# Designing a minibinder against a helical face of an AAA family ATPase

How does a small protein grip a surface that is largely hydrocarbon and exposed backbone? That is the problem at this site on an AAA family ATPase from Verrucomicrobiae. Its helices present alanine, glycine, leucine and valine, interspersed with tyrosines and a few charged or polar groups. A binder must match the shape of the nonpolar surface without stranding polar atoms away from water.

Target sequence: MRQCHVVSGPAGAGKSVSARQLAAELGACLIDSDIATERLVRAGLDLAGLDPDDRDSPAYKRAYRDAVYEAMFDIAVANLPQVPVVLAGPFTREGGEADWPARLEQRLGVRPVMHFVWCPPELRRERMIARGEERDRPKLRDWETYAASCREERPVWDHVYWTADL

Starting binder sequence: MNYLEYIIAFFKFFIKFVEGLLEEKEEESAAAKRRGASSKEIRKLEAIIKRMKKFLKSARKYLRRLERELEREERRERQ

Predicted structure:
Amino acid sequence: MRQCHVVSGPAGAGKSVSARQLAAELGACLIDSDIATERLVRAGLDLAGLDPDDRDSPAYKRAYRDAVYEAMFDIAVANLPQVPVVLAGPFTREGGEADWPARLEQRLGVRPVMHFVWCPPELRRERMIARGEERDRPKLRDWETYAASCREERPVWDHVYWTADL
Amino acid sequence: MNYLEYIIAFFKFFIKFVEGLLEEKEEESAAAKRRGASSKEIRKLEAIIKRMKKFLKSARKYLRRLERELEREERRERQ
């Protein structure tokens, strides 16, 4: 089994940049939740008569979280015999679950190295404004509601801490 | 890695995601009935639920076909 790394953190903190850098350094397969499933998310929302650009509603988040993580873990397991893997996703709830790295070990067959990428909410807001991505508009429209949903505390499990400022 | 493993993983994601959305839509319909929503609103919700269930039935059948194909390929590789 090759190394597995899990990169967590709130939107706008630089998680994707850190995950790409780590994957390049390790020669790893990068599995990023936001990229891999995007077209299927749009199709599912459309099928349900919902806004295909919704990324923020509670209904979307409840449906997406379980489905995307299962897919990421299946792909990771398929790759780990051959290459290192970097998994990137928010894992917001899991940051407070002390046994989560042990559960990941059981699921993946290897204990992952955990990473947390964070920067202050004000900087995350500025980065979202500068990027101008469509999916971030609802967050920016009601920033206070979105920011209240984020996890600002460091995870309760051991992790490499990244303060992504670029 | 077998390419079918990727296809199966994405199909499982899609089915699970639509199942989650269906659960939300079913609760929305039940809540509409409890508050006495119009017959028009309820019929619209139920039509969406019906098409989601139809999709899931077909998608689960296709997933089972993909899974059987993966098993056949794995048996061939062991020989």
């Amino acid at each position: 089994m090759r190394q597995c790394h899990v990169v967590s953190g709130p939107a706008g903190a630089g998680k994707s940049v850190s995950a790409r850098q780590l994957a390049a350094e390790l020669g790893a397969c990068l599995i990023d939740s936001d990229i891999a499933t995007e077209r299927l998310v749009r199709a599912g929302l459309d099928l349900a008569g919902l806004d295909p650009d919704d990324r923020d509603s509670p209904a979307y988040k409840r449906a997406y979280r379980d489905a995307v993580y299962e897919a990421m873990f299946d792909i990771a397991v398929a790759n780990l015999p051959q290459v290192p893997v970097v998994l990137a996703g928010p894992f917001t709830r899991e940051g407070g679950e002390a046994d989560w790295p042990a559960r990941l070990e059981q699921r993946l067959g290897v204990r992952p190295v955990m990473h947390f990428v964070w920067c202050p909410p004000e900087l995350r807001r500025e980065r979202m404004i500068a990027r101008g991505e469509e999916r971030d508009r609802p967050k920016l429209r009601d920033w206070e509601t979105y920011a209240a949903s984020c996890r600002e505390e460091r995870p309760v499990w051991d992790h490499v801490y990244w303060t992504a400022d670029l | 890695m077998n390419y079918l493993e990727y296809i199966i993983a994405f199909f499982k994601f899609f089915i699970k995601f639509v199942e989650g959305l269906l659960e939300e839509k079913e609760e929305e319909s039940a809540a509409a009935k409890r508050r006495g929503a119009s017959s028009k609103e309820i019929r619209k919700l139920e039509a969406i639920i019906k098409r989601m269930k139809k999709f899931l039935k077909s998608a689960r059948k296709y997933l089972r076909r993909l899974e059987r194909e993966l098993e056949r390929e794995e048996r061939r590789e062991r020989q």

The binder has 79 residues. Its first helix lays F10, F13, F14, F17 and L21 against the target, while its second meets target L47 and A48. All structures and binding effects described here are computational predictions, not measurements. Every mutation is in the binder, and each mutant is made from, and compared with, the best design so far.

## F10P/E24A/R51K

F10P/E24A/R51K is disfavored by the calculation. Binder F10 rests against target A36, L40 and I75, whereas proline only grazes L40 and, lacking a backbone NH, may disturb the helix. A24 cannot keep the salt bridge to target R62, and K51 loses arginine's hydrogen bonds to the backbone of target D46 and L47. New salt bridges, from binder K12 to target D74 and binder E27 to target R62, apparently do not compensate.

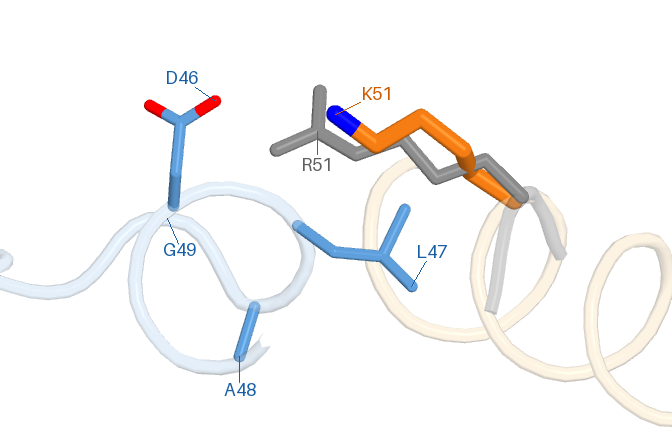
R51K beside target D46, L47, A48 and G49, with the old side chain gray, the new one orange and target residues blue. Dashes in these pictures mark polar contacts in a single prediction; some don't hold up in repeat predictions, and the text doesn't count them.

## Y6W/F14W/R51N

The calculation strongly disfavors Y6W/F14W/R51N. Binder W6 reaches target C29 but gives up tyrosine's hydrogen bond to N79. W14 gains a hydrogen bond to the backbone of target L40 while losing contact with G44, and the short N51 hardly reaches target L47. Larger rings do not guarantee a better fit, although the loss of arginine's backbone hydrogen bonds could matter as much.

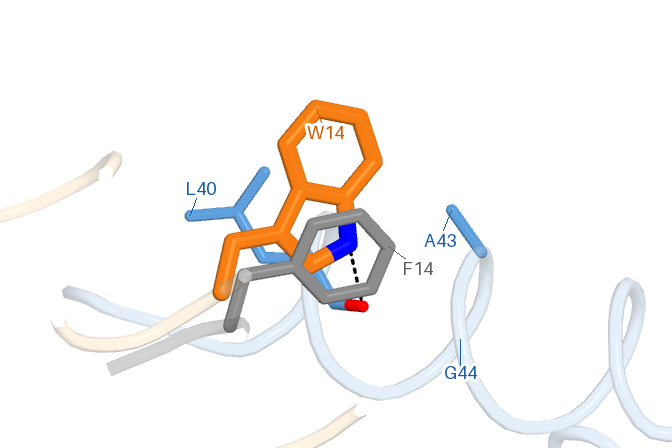
F14W with target L40, A43 and G44.

## M1L/F13Q/L21S

M1L/F13Q/L21S is computed to be highly unfavorable, and the binder can no longer be placed reliably. In the starting design, binder M1 touches target A78, F13 sits among T37, L40, V41, Y64, A67, V68 and A71, and L21 covers G44, L45, A48 and A63. Burying glutamine and serine in such nonpolar surroundings would strip water from their polar groups with little return, a plausible cause of the result.

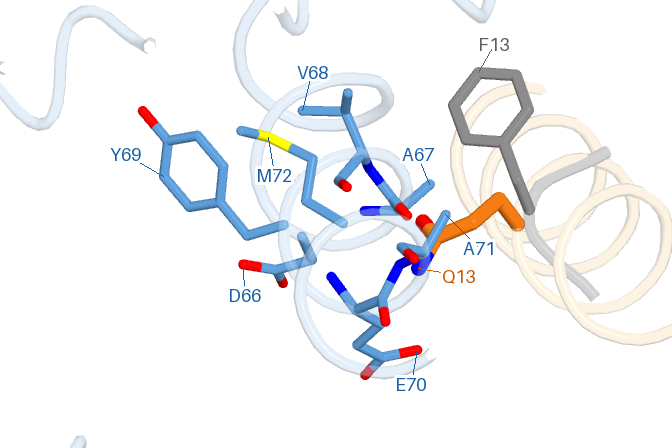
F13Q, laid onto the earlier design's pose, with target residues D66 through M72.

## Y6L/A9W/R51V

Y6L/A9W/R51V is also heavily disfavored, with no dependable model of the complex. Binder Y6 and A9 both lie against target I75 beforehand, and tryptophan may be too large for the space alanine occupies. Leucine and valine also lack the side-chain groups that let Y6 hydrogen-bond to target N79 and R51 to the target backbone.

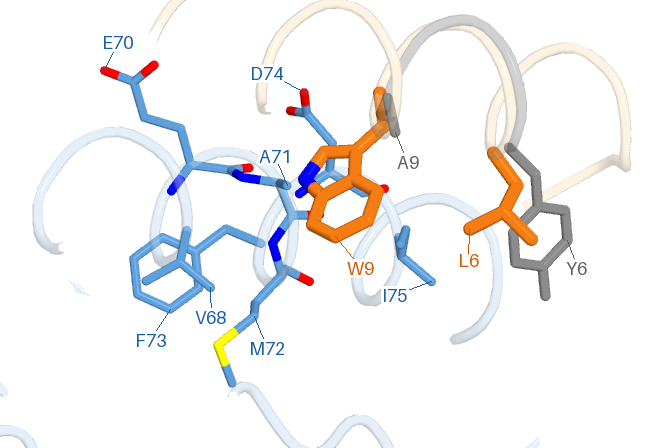
A9W and Y6L, laid onto the earlier design's pose, near target V68 and E70 through I75.

## Y6N/G20T

For Y6N/G20T, the computed result is essentially unchanged. Binder N6 keeps the hydrogen bond to target N79 but leaves I75, while T20 makes fuller contact with target A63 than glycine does. Binder M1, F10 and F13 lose touch with target A78, A36 and Y64, respectively. Gains and losses may cancel, and the starting sequence remains the best design so far.

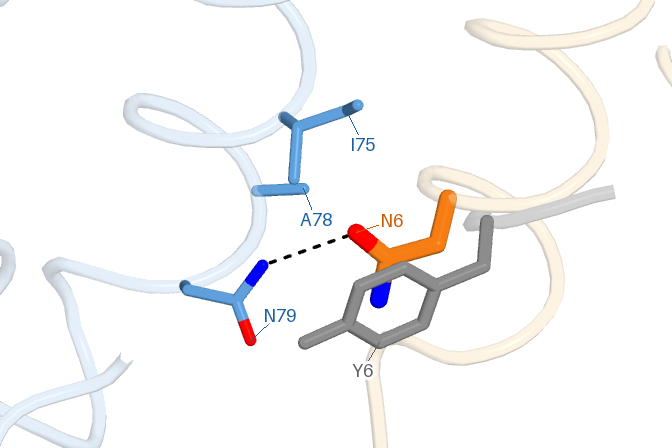
Y6N with target I75, A78 and N79.

## G20T/E24Y/F55H

G20T/E24Y/F55H is favored by the calculation. Binder T20 now meets target R62 and A63. Y24 trades glutamate's salt bridge for packing against R62, whose long, flat-tipped side chain suits an aromatic neighbor, and binder E23 takes over the charge pairing. H55 touches target L47 just as phenylalanine does, and binder L21 shifts from target G44 toward A59.

Better coverage around R62 is a reasonable explanation, though no mutation is tested alone. All three are carried forward in the new best design so far.

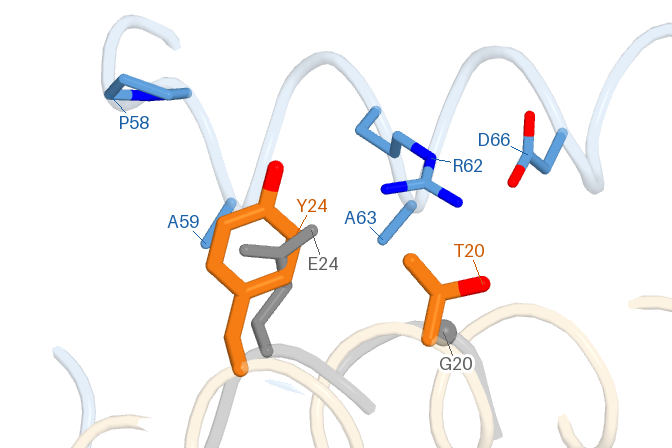
E24Y and G20T with target P58, A59, R62, A63 and D66.

## F10Y/F13Y/K16R

F10Y/F13Y/K16R is computed to be very unfavorable and yields no trustworthy binding geometry. The changes look conservative, but binder F10 and F13 occupy largely nonpolar surroundings near target L40, where an added hydroxyl may find neither room nor a partner. Arginine also puts a broader charged group where binder K16 lies along target D66 and A67.

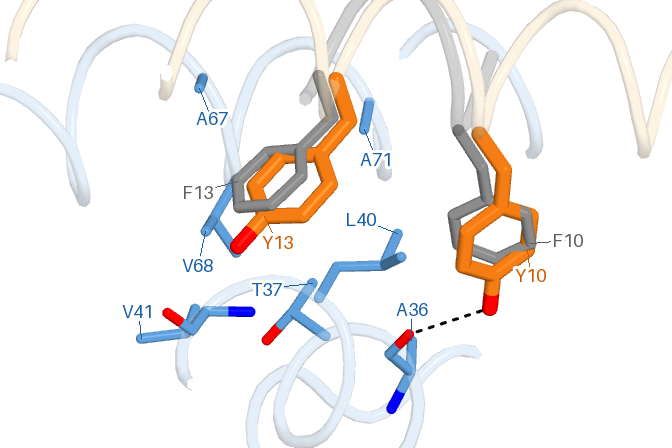
F13Y and F10Y with target A36, T37, L40, V41, A67, V68 and A71.

## F10P/K16R

The calculation disfavors F10P/K16R by a wide margin. Proline again keeps only a faint touch on target L40, and binder R16 leaves target D66 and A67 to brush E70. Binder Y6 and A9 both lose target I75, suggesting that the start of the helix no longer seats properly. Proline is a natural suspect, but K16R has now appeared in two disfavored mutants as well.

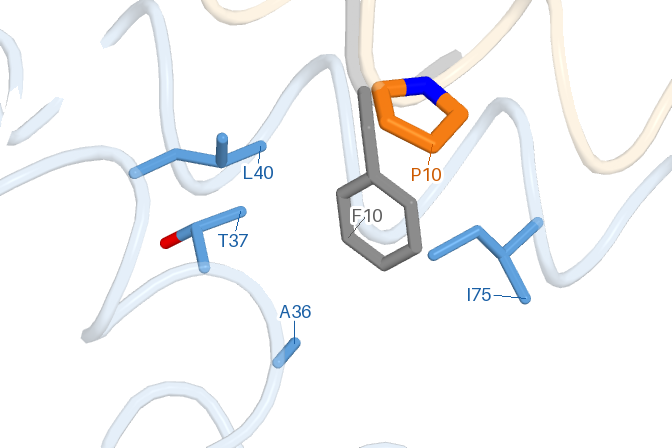
F10P with target A36, T37, L40 and I75.

## F14R/Y24M

F14R/Y24M is strongly disfavored. Binder F14 covers target L40, A43 and G44, where the small residues leave a flat place for a ring; arginine brings a charge to this patch and scarcely contacts L40. M24 retains target A59 but loses R62. Contacts also disappear at binder A9, F13 and K16, so the disturbance seems to spread along the helix.

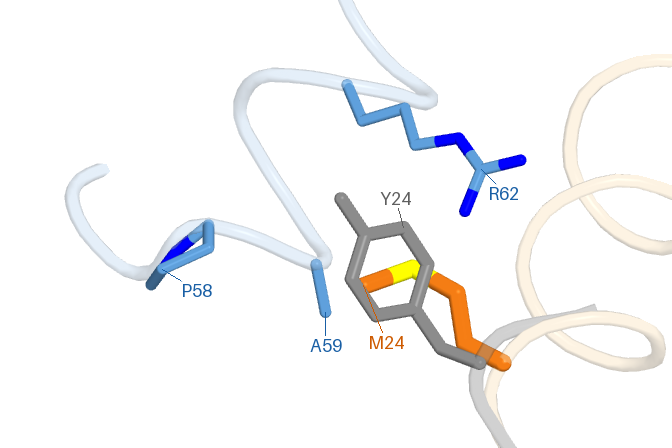
Y24M with target P58, A59 and R62.

## Y6F/F17V

Y6F/F17V is computed to be markedly unfavorable, leaving the binder's position uncertain. Binder F17 normally reaches into the space bounded by target V41, G44, L45, Y60, A63 and Y64. Valine is hydrophobic but probably too short to fill it, and its branching is less suited to a helix. Meanwhile, F6 lacks the hydroxyl that bonds to target N79.

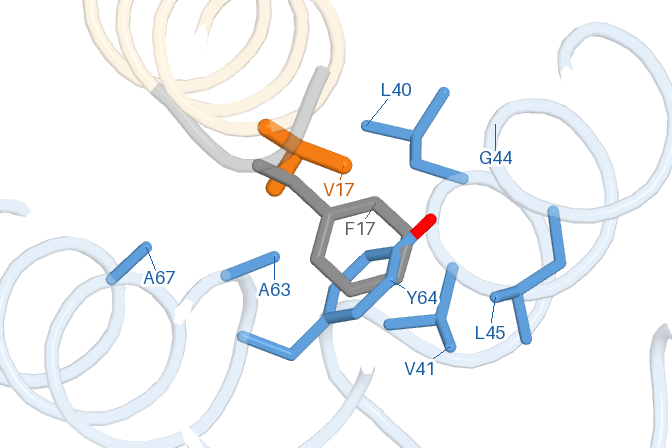
F17V with target L40, V41, G44, L45, A63, Y64 and A67.

## T20V/R51Y

The calculation disfavors T20V/R51Y. Binder V20, similar in shape to threonine, keeps target R62 and A63 and adds D66. Y51 stays against target L47 but loses the backbone hydrogen bonds, and binder A9 loses target I75. Lysine, asparagine and tyrosine at position 51 all forfeit those bonds, hinting that arginine's reach and hydrogen-bond donors are useful, though each comes with other mutations.

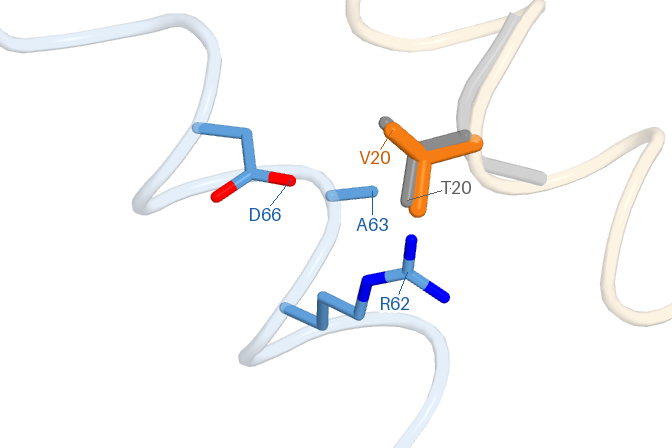
T20V with target R62, A63 and D66.

## K16F/L21Y

K16F/L21Y is sharply disfavored, and no reliable arrangement of the two proteins emerges. Binder L21 fits among target L45, A48, A59 and A63, where a long, rigid tyrosine could cause crowding. F16 removes a positive charge beside target D66. Either change could be responsible.

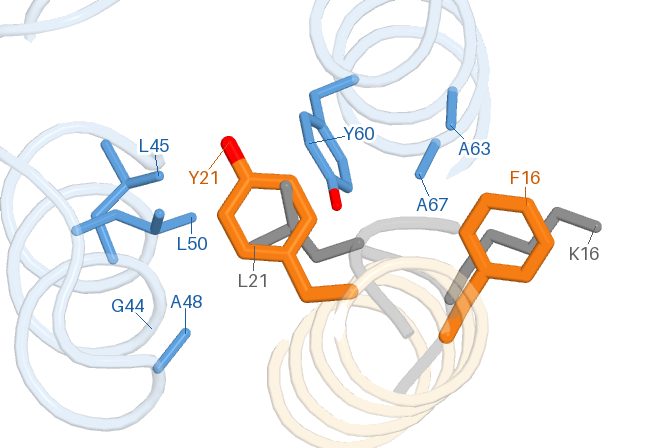
L21Y and K16F with target G44, L45, A48, L50, Y60, A63 and A67.

## N2K/K25V

N2K/K25V is computed to be unfavorable. Binder N2 has no steady partner, and lysine adds only glancing contacts with target A78, N79 and Q82. The clearer loss is at binder K25, which hydrogen-bonds to the backbone of target A48. Exposed carbonyls at the end of a helix welcome such a donor, and valine, which only skims A48, has none on its side chain.

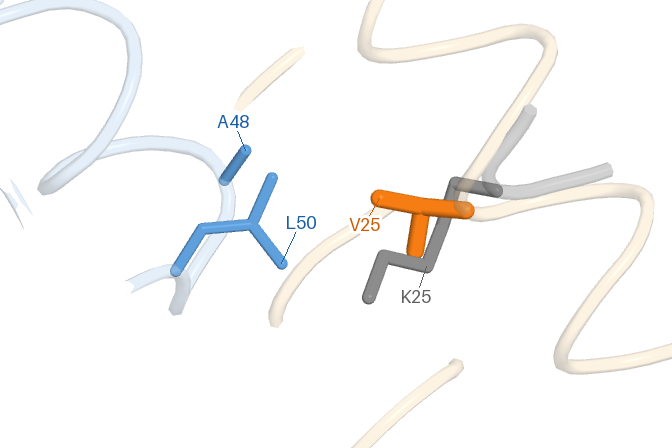
K25V with target A48 and L50.

## E5Q/F10S/Y24K

E5Q/F10S/Y24K is strongly disfavored by the calculation, which cannot settle on how it binds. Binder E5 otherwise touches target A78, and glutamine is close to it in size. The other changes are more drastic: serine cannot cover target A36, T37, L40 and I75 as binder F10 does, and K24 would put a positive charge beside target R62.

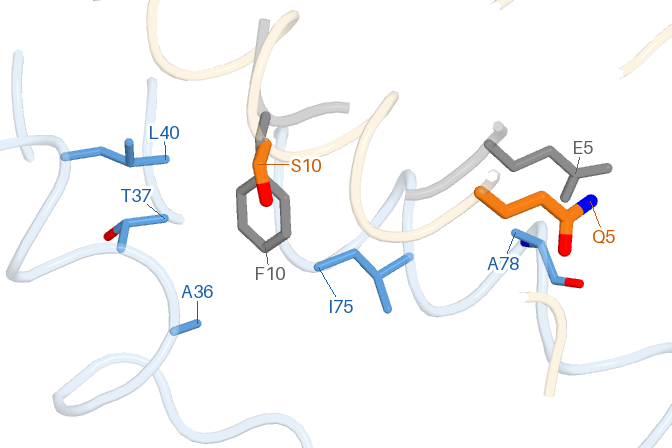
F10S and E5Q with target A36, T37, L40, I75 and A78.

## E5N/Y6F

The computed effect of E5N/Y6F is unfavorable. Binder N5 still touches target A78, and F6 lies against I75 and N79, but the hydrogen bond to N79 is gone. Binder M1 gains contact with N79 without rescuing the result. The missing bond is a plausible cost, although asparagine's poor helix-forming tendency at position 5 may contribute.

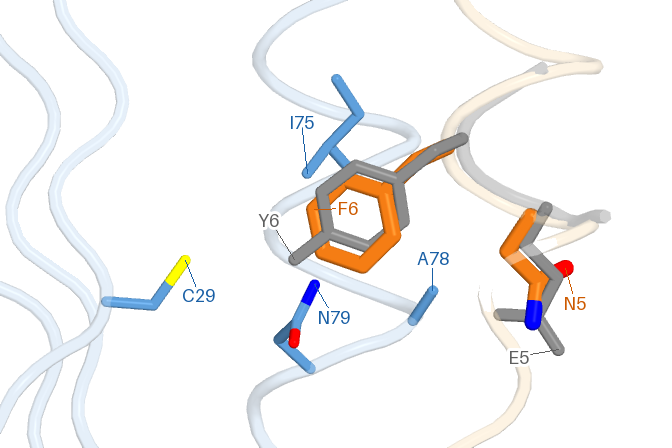
Y6F and E5N with target C29, I75, A78 and N79.

## F10L/K16M

F10L/K16M is disfavored. Binder L10 retains target L40 but no longer reaches A36, T37 or I75, and M16 keeps target A67 while losing D66. Both replacements are hydrophobic and comfortable in helices, which suggests that the cost lies in losing the breadth of the ring, the charge of the lysine, or both.

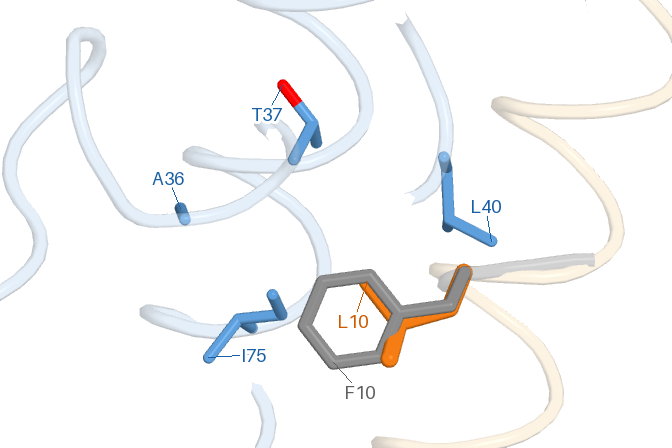
F10L with target A36, T37, L40 and I75.

## A9L/Y24M/K25L

The calculation finds A9L/Y24M/K25L highly unfavorable. Binder L9 adds contact with target D74, placing hydrocarbon near a charge. M24 again loses target R62, and L25 touches target A48 without hydrogen-bonding to it. Binder K16 also loses target D66. Aliphatic side chains seem to be poor substitutes for the specific interactions at this end of the interface.

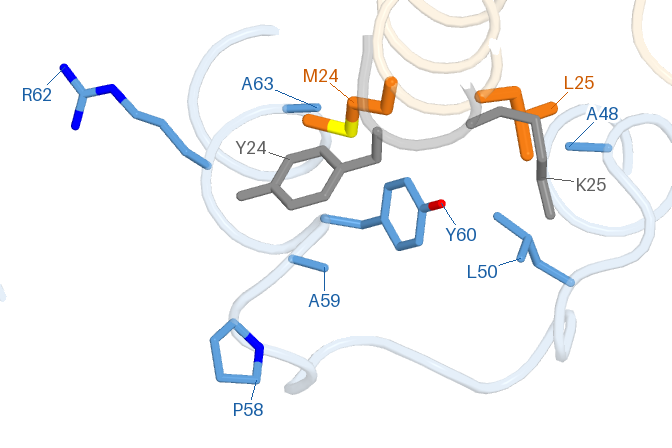
Y24M and K25L with target A48, L50, P58, A59, Y60, R62 and A63.

## N2V/Y6N

N2V/Y6N is computed to be favorable, and both mutations are carried forward. Binder V2 lightly brushes target A78, N79 and Q82. N6 gives up target I75 but preserves the hydrogen bond to N79, while binder F13 loses target Y64. These contacts do not explain the gain. Y6N earlier accompanied G20T with no net change, so the benefit could come from V2, the pair or the altered background.

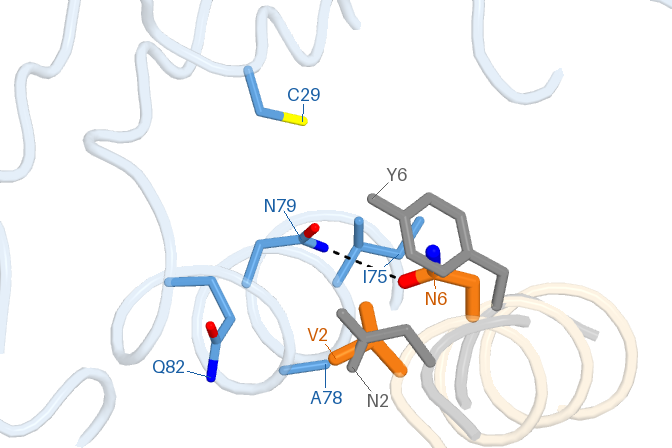
Y6N and N2V with target C29, I75, A78, N79 and Q82.

## The resulting design

The best design overall carries N2V/Y6N/G20T/E24Y/F55H. The calculation strongly favors it over the start and models its interface with confidence.

Final binder sequence: MVYLENIIAFFKFFIKFVETLLEYKEEESAAAKRRGASSKEIRKLEAIIKRMKKHLKSARKYLRRLERELEREERRERQ

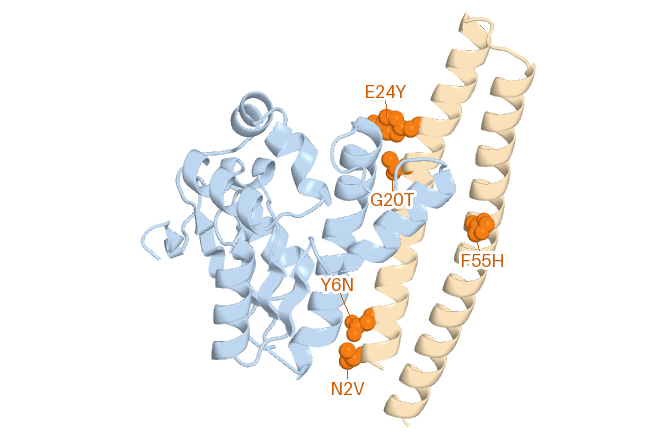
The final complex, with the target pale blue, the binder pale orange and side chains that differ from the start shown as orange spheres.

## What this target wants from a binder

The predictions favor a nonpolar center built from binder F10, F13, F14, F17 and L21, covering the target surface around L40, V41, G44, L45, A63, A67 and I75. Every mutant that alters this group is disfavored, whether the replacement is smaller, larger or more polar. Because mutations come in combinations, that pattern is firmer than the verdict on any one substitution. Binder A9 seems best left small, while V18, I48 and M52, which are never varied, supply nonpolar contact with target L47 and A48.

Around this center, the predictions favor specific partners: a hydrogen-bonding asparagine or tyrosine at binder position 6 for target N79, K16 beside target D66, and the long donors K25 and R51 for the backbone of target A48 and L47. Near target R62, they favor binder T20 and an aromatic Y24, with E23 supplying the opposite charge. V2 and H55 belong to favored combinations, but their own contributions are unresolved.

The changes to avoid, on this computed evidence, are proline within the contact helix, polar or charged groups in the nonpolar center, resizing its side chains, and trading the surrounding hydrogen bonds for hydrophobic contact alone.